Biochemist: The target is prefoldin subunit 1 from Steinernema, possibly just one domain of it. The starting design is a minibinder of 63 residues.

Target sequence: MAMENKRDEELYKSIQQLQTMKIENEEKLYALETLRTLERKRADAAQKVLAMLETVQGTDRKVYQNIGRAYVLSGIDTIVNFKKESIEKSRKNGENMRNRQEEIRTEYKKKEDDVREKLRALQTKSQ

Starting binder: DEDLNVVVVESEEELREAIREARESGEPVMVEVRKGGDVVEVFIFEFDDDDDDATVVIAVKAS

Folding the sequences together gives this model.
């Protein structure tokens, strides 16, 4: 009786810890999804700038790029390549955030399985 | 694909208004400055979430 009450309390604490972990992980997953959305918006905006640059690419016109408070004469191909690199970086960052979300989900699943195994061990000892 | 934000302006005041509107939306804008129907300058503005000034990607001058 006393030993069974201690085991019930320990299992109950384990379940509460799992529930707390779930809530904390939902907050982390939501924050990561927000960041993924931002990175997607950045990539989409840069893609639109590339499309605008294509309307003037191949002309003999002077191109200026803002660096801080100054304008610097730049080659249009250089600006296009910089934008392509920026898009790839934003897409890579989004992929990294998705991978982090999957890691969080996998870690929770492992903890959940551990708690279920403890429950089964207690049930098999009951008469 | 072709939903580009292109605005035609004929004055500095109209240019400032176009930049303000694009900043509120967060979308890039291509602004054609025209005088007498001729394109004098083209600006492409991009906006940073860090509240920096608009980034001019390109300025094209007509002769």
């Amino acid at each position: 009786m006393a030993m069974e009450n201690k085991r019930d309390e320990e299992l109950y604490k384990s379940i509460q810890q799992l529930q707390t972990m779930k809530i904390e992980n939902e907050e982390k997953l939501y924050a990561l999804e927000t960041l993924r959305t931002l990175e997607r918006k950045r990539a989409d905006a840069a893609q639109k700038v590339l499309a605008m640059l294509e309307t003037v690419q191949g002309t003999d016109r002077k191109v200026y790029q803002n660096i801080g408070r100054a304008y610097v004469l730049s080659g249009i191909d250089t600006i296009v390549n910089f934008k392509k690199e920026s898009i790839e970086k934003s897409r890579k960052n989004g992929e990294n955030m998705r991978n982090r979300q999957e890691e969080i989900r996998t870690e929770y699943k492992k903890k959940e399985d551990d708690v279920r195994e403890k429950l089964r061990a207690l049930q098999t000892k009951s008469q | 694909d072709e939903d580009l934000n292109v605005v035609v302006v004929e004055s500095e005041e109209e240019l400032r208004e176009a930049i303000r509107e694009a900043r509120e939306s967060g979308e890039p804008v291509m602004v054609e400055v025209r005088k007498g129907g001729d394109v004098v300058e083209v600006f492409i503005f991009e906006f940073d979430d860090d509240d920096d000034d608009a980034t001019v990607v390109i300025a094209v001058k007509a002769s």

What does the site look like?

Structural biologist: The target offers a largely hydrophobic helical face, including A45, V49, M52, L53 and V56, with K48 alongside and I79 and K83 on another helix. Next to it, the loop residue D60 leads into a strand running from R61 to N66. Every structure and outcome here comes from a predictive model, with no binding measurements behind it.

Biochemist: The starting design is our first parent sequence. What does the replacement E46K do to it?

Structural biologist: It is expected to make a weaker binder. E46, on the binder's third strand, lies against target V49 and forms a salt bridge with K83. With lysine, the model cannot place the binder reliably, plausibly because positive charge now faces positive charge.

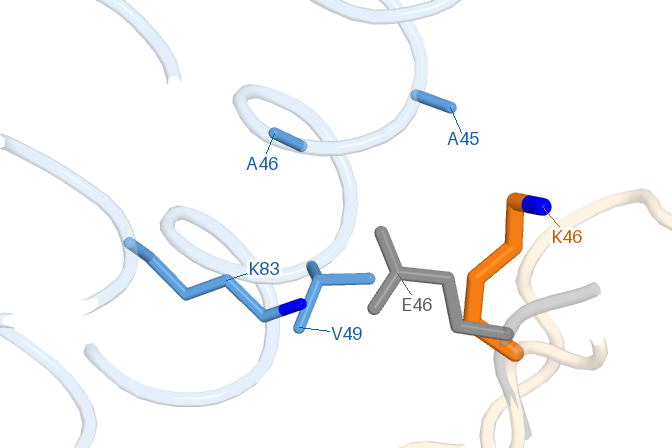
E46K near target A45, A46, V49 and K83, with the old side chain gray, the new one orange and target residues blue. Each close-up shows one of several predicted models, with close polar atoms joined by dashes; the text counts only contacts that most of the models share.

Biochemist: And D3E, in a binder loop?

Structural biologist: Expected binding is about the same. Neither acid makes lasting contact with the target, and the charge is preserved, so the parent sequence stays.

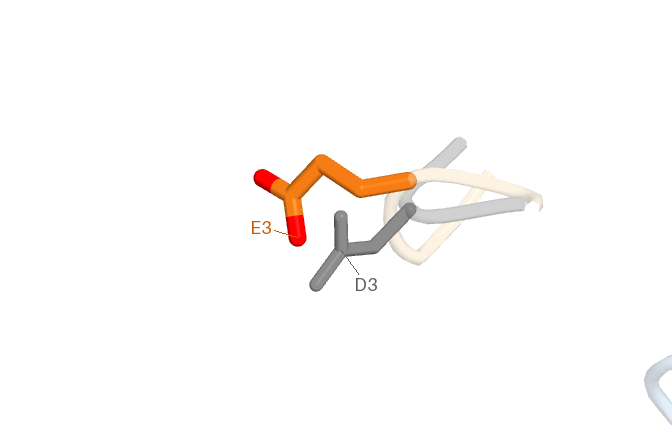
D3E, with no target residue close enough to be shown.

Biochemist: What about E46M?

Structural biologist: That variant is expected to be a weaker binder. Methionine could in principle cover target V49, but it cannot form the salt bridge with K83, and the binder's placement becomes uncertain. Since a neutral residue also suffers, the acid itself seems to matter.

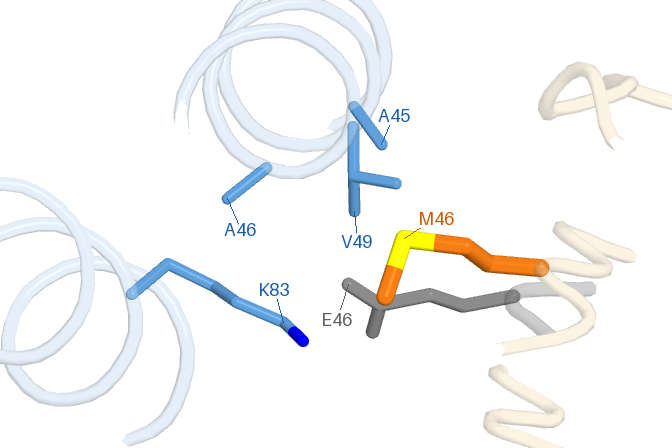
E46M beside target A45, A46, V49 and K83.

Biochemist: Suppose P28E and E46P come together?

Structural biologist: The expectation is a weaker binder, with no dependable docking arrangement. The binder's loop residue P28 normally rests on target A45, V49 and M52, an unpromising place for a charge. Proline at 46 removes the salt bridge and may distort the strand. Either could be responsible.

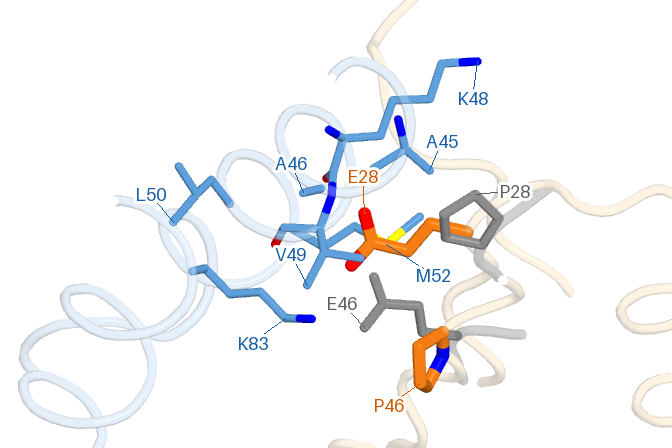
P28E and E46P laid onto the parent's pose, near target A45, V49, M52 and K83.

Biochemist: How does L4I fare?

Structural biologist: It is expected to bind about as well as the parent sequence. Both side chains reach from a binder loop to target A51 and M52, suggesting that either hydrophobic shape serves. Binder P28 picks up target K48, and binder A59 gains a backbone hydrogen bond with Y64, but the parent is retained.

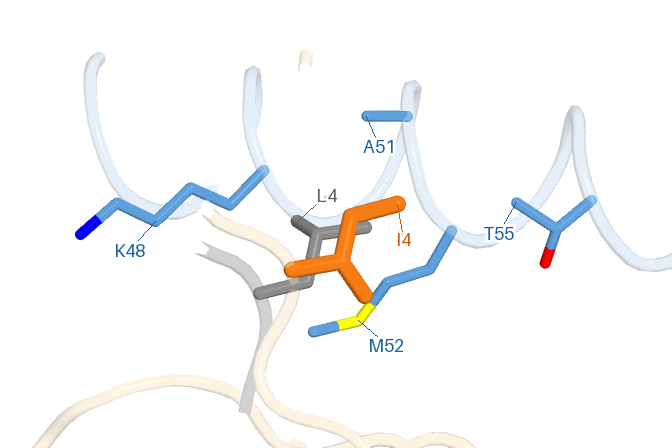
L4I with target K48, A51, M52 and T55.

Biochemist: Next come M30V and I44F.

Structural biologist: Together they are expected to give a weaker binder. M30, on the binder's second strand, touches target M52, while I44, on the third, meets M52 and L53. The variant has no trustworthy bound position. Shortening one side chain while enlarging the other may spoil their fit against the helix, though their effects cannot be separated.

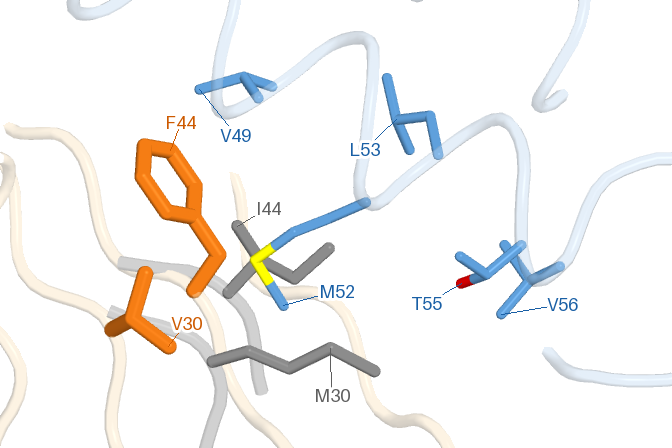
I44F and M30V near target V49, M52, L53 and V56.

Biochemist: And M30L with T55H?

Structural biologist: No real change in binding is expected. Leucine preserves the binder's hydrophobic contact with target M52. On the binder's fourth strand, T55 only grazes target N66, and histidine finds no consistent partner. Some contacts appear elsewhere, including binder I58 with target I79, but neither replacement is kept.

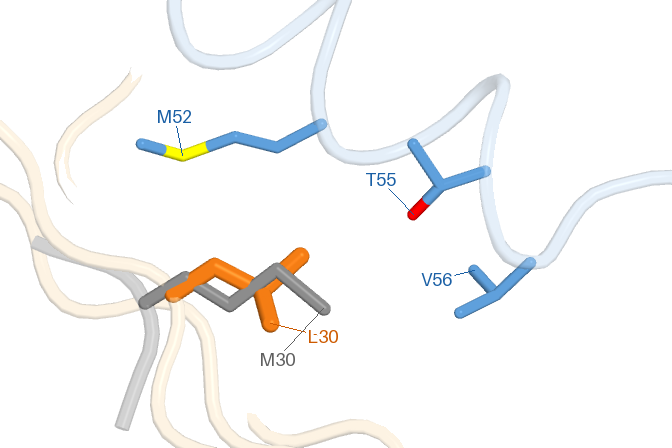
M30L facing target M52, T55 and V56.

Biochemist: What happens with V57Y, also on that fourth strand?

Structural biologist: This is expected to be a much stronger binder. Valine touches target V49 and L53, whereas tyrosine reaches L53, Q65 and I79. The larger ring probably fills space between the target's helices and strand, and its hydroxyl may suit the partly polar surroundings. Binder V39 and V40 also gain backbone hydrogen bonds to target R61, although binder I58 leaves L53. V57Y joins the parent sequence.

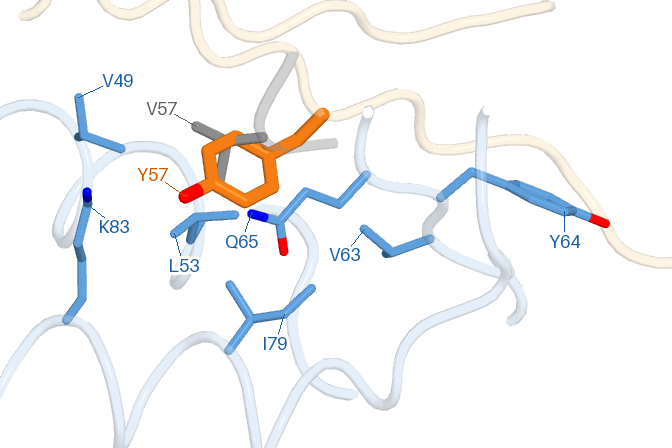
V57Y among target V49, L53, Q65, I79 and K83.

Biochemist: On that parent, what does A62E do?

Structural biologist: Expected binding hardly moves. A62, in the binder's terminal loop, touches target K62 and makes a backbone hydrogen bond with D60. Glutamate keeps the K62 contact but loses the bond, and no salt bridge appears. Having an opposite charge nearby evidently does not guarantee pairing. The parent is unchanged.

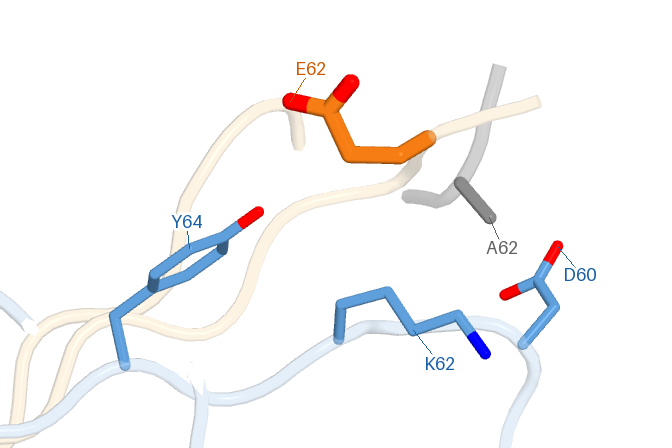
A62E near target D60, K62 and Y64.

Biochemist: And if V40P accompanies A62E?

Structural biologist: Again, a binder of similar strength is expected. Proline in the binder's loop keeps the backbone hydrogen bond to target R61, presumably through its carbonyl, and E62 behaves as before. Binder V39 loses its bond to R61, while binder K61 moves from that like-charged arginine to target D60. We carry neither replacement forward.

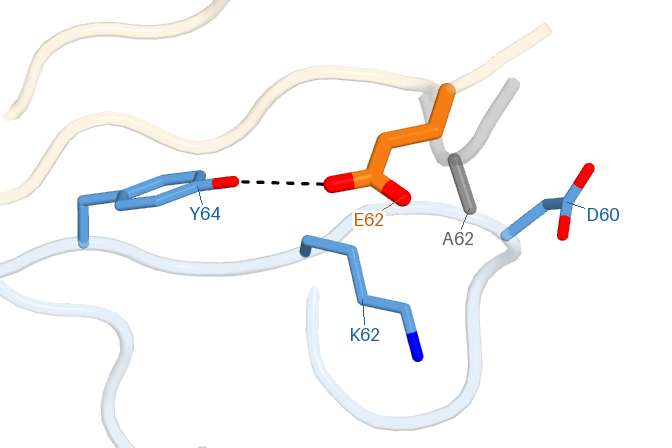
A62E in the paired variant, with target D60, K62 and Y64.

Biochemist: What does Y57M give?

Structural biologist: A far weaker binder is expected. Tyrosine's contacts with target L53, Q65 and I79 give way to a backbone hydrogen bond with N66. Binder I44 and I58 gain hydrophobic contacts, but binder V39 and V40 lose their bonds to target R61, and A54 loses its bond to N66. Flexible methionine seems unable to fill the space as a broad ring does.

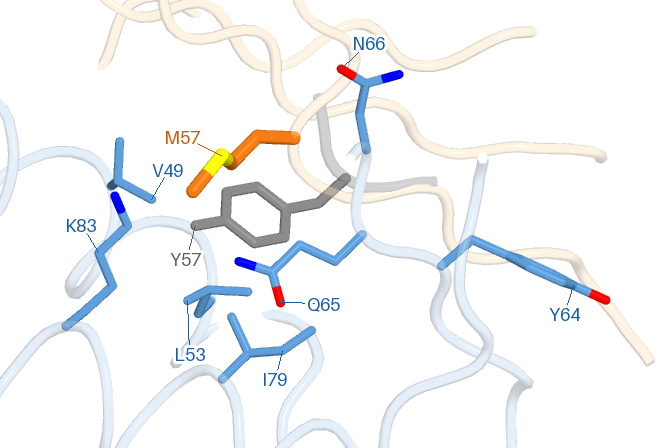
Y57M amid target L53, Q65, N66 and I79.

Biochemist: How about V40P with K61P?

Structural biologist: The pair is expected to make a stronger binder. P40 retains the backbone bond to target R61. K61, late in the binder's fourth strand, sits against that same positive arginine, whereas proline only brushes D60 and R61. Binder Y57 adds target V49, binder A62 trades target K62 for D60, and binder V39 loses its bond to R61.

Relief of repulsion may help, but the V40P and A62E round also separates those charges without an expected gain, so backbone stiffening may contribute. Neither proline is assessed alone, and both enter the parent sequence.

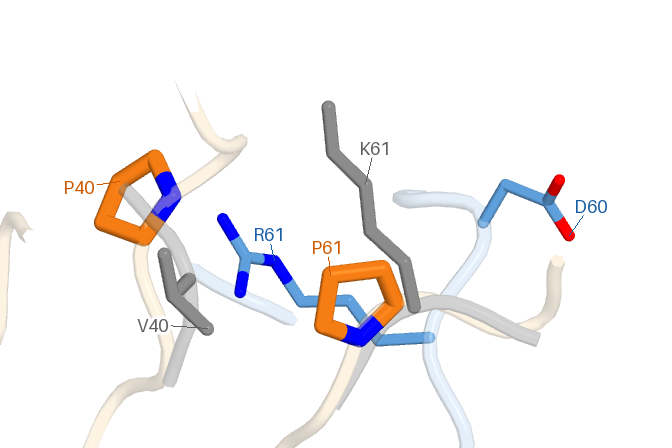
K61P and V40P beside target D60 and R61.

Biochemist: With those in place, what about V42Y?

Structural biologist: It is expected to be neither a stronger nor a weaker binder. V42, on the binder's third strand, contacts target V56. Tyrosine keeps that contact and extends to R61, while binder L4 loses target K48. There seems to be room for the ring but no net benefit, so valine stays.

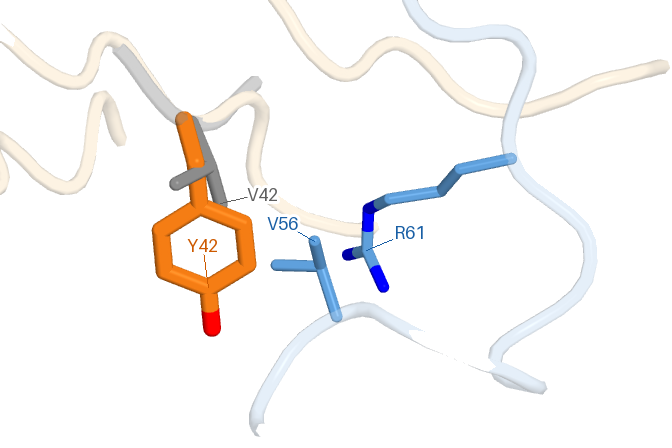
V42Y with target V56 and R61.

Biochemist: And I44D combined with A62Y?

Structural biologist: That combination is expected to be a much weaker binder. In the parent, binder I44 covers target M52 and L53, and binder A62 lies by D60 and R61, hydrogen bonding to the D60 backbone. The model finds no convincing complex for the variant. Burying aspartate against a hydrophobic helix is a likely cost, but the tyrosine could contribute too.

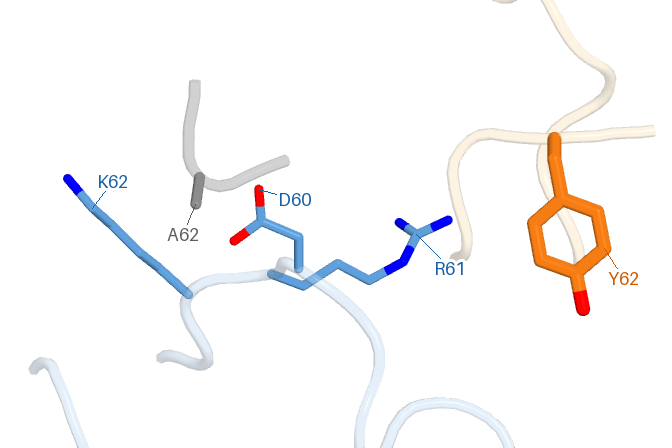
A62Y laid onto the parent's pose, near target D60, R61 and K62.

Biochemist: What comes of P61I?

Structural biologist: Much weaker binding is expected. Isoleucine settles against target R61, which proline only skims, and binder Y57 gains target V63. However, binder L4 loses target K48, V42 loses V56, and A62 loses its packing against D60. Isoleucine is uncharged too, so I infer that proline offers more than the removal of a charge, perhaps a backbone shape that positions the rest of the interface.

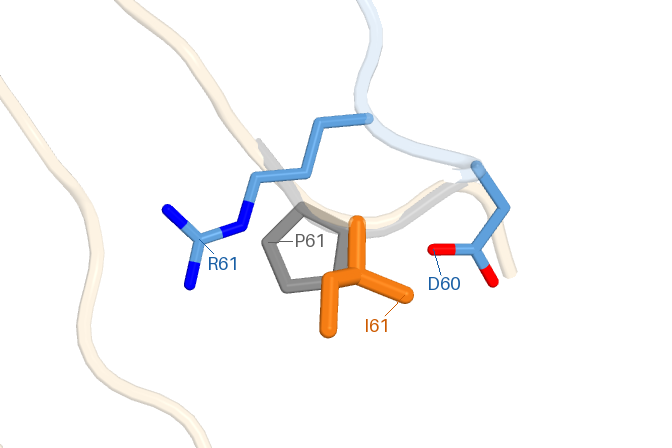
P61I next to target D60 and R61.

Biochemist: Suppose we take V42W and A59W together?

Structural biologist: They are expected to yield a far weaker binder, whose position on the target is unresolved. Binder V42 and A59, on the third and fourth strands, both touch target V56, and A59 also meets R61. The tryptophans may overcrowd that spot, though this round cannot single out either.

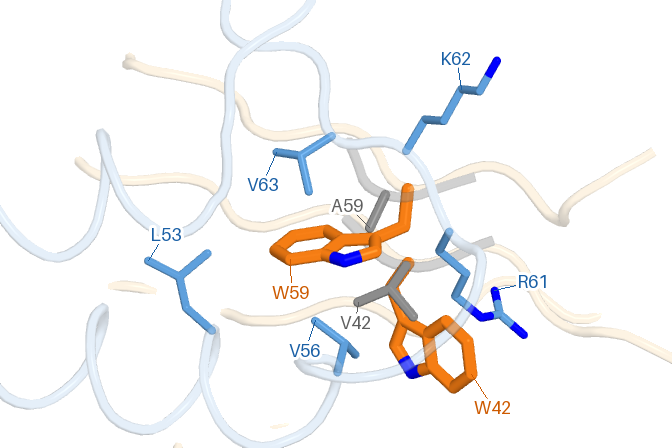
A59W and V42W around target L53, V56, R61 and V63.

Biochemist: And A59Y by itself?

Structural biologist: Here too the expected result is a much weaker binder. Alanine fits against target V56 and R61, while tyrosine leaves the model without a reliable complex. This time the replacement is isolated, suggesting that binder position 59 lacks room for a ring. The parent sequence stands.

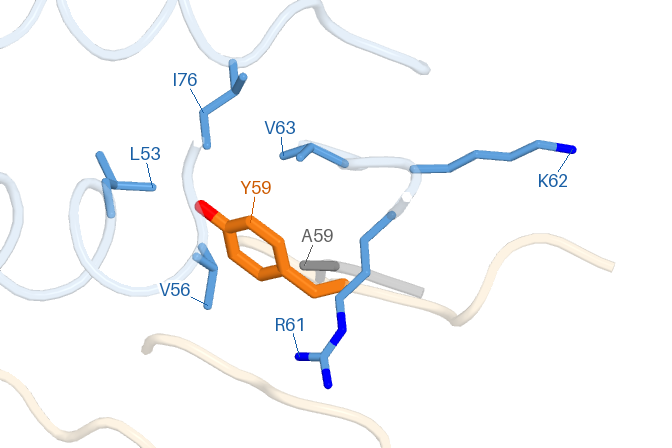
A59Y near target L53, V56, R61, V63 and I76.

Biochemist: Which design comes out best overall?

Structural biologist: The one carrying V40P, V57Y and K61P. It is expected to be a much stronger binder than the starting design, and its interface is predicted with confidence.

Final binder: DEDLNVVVVESEEELREAIREARESGEPVMVEVRKGGDVPEVFIFEFDDDDDDATVYIAVPAS

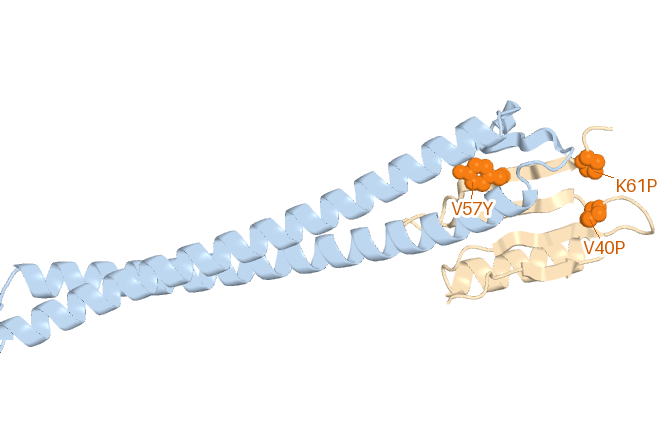
The final complex, with the target pale blue, the binder pale orange and the side chains that differ from the start as orange spheres.

Biochemist: So what does this target want from a binder?

Structural biologist: The predictions favor hydrophobic coverage of its helical face, supplied by binder L4, P28, M30, V42 and I44, with acids at the edges: binder E27 pairs with target K48, and E46 with K83. Alongside, the binder's fourth strand and terminal loop form a ladder of backbone hydrogen bonds, joining binder V56, I58, V60 and A62 to target N66, Y64, K62 and D60, respectively.

The clearest modelled gain comes from tyrosine at binder position 57, spanning target V49, L53, Q65 and I79. Near target R61, the predictions favor a small alanine at binder position 59 and proline at 61, accompanied by proline at 40. Similar side chains appear tolerated at binder positions 3 and 4.

They argue against giving up the acid at binder position 46, swapping the ring at 57 for valine or methionine, putting a ring at 59, or using isoleucine at 61. Charges at 28 or 44 and phenylalanine at 44 also look risky, although that evidence comes only from paired replacements.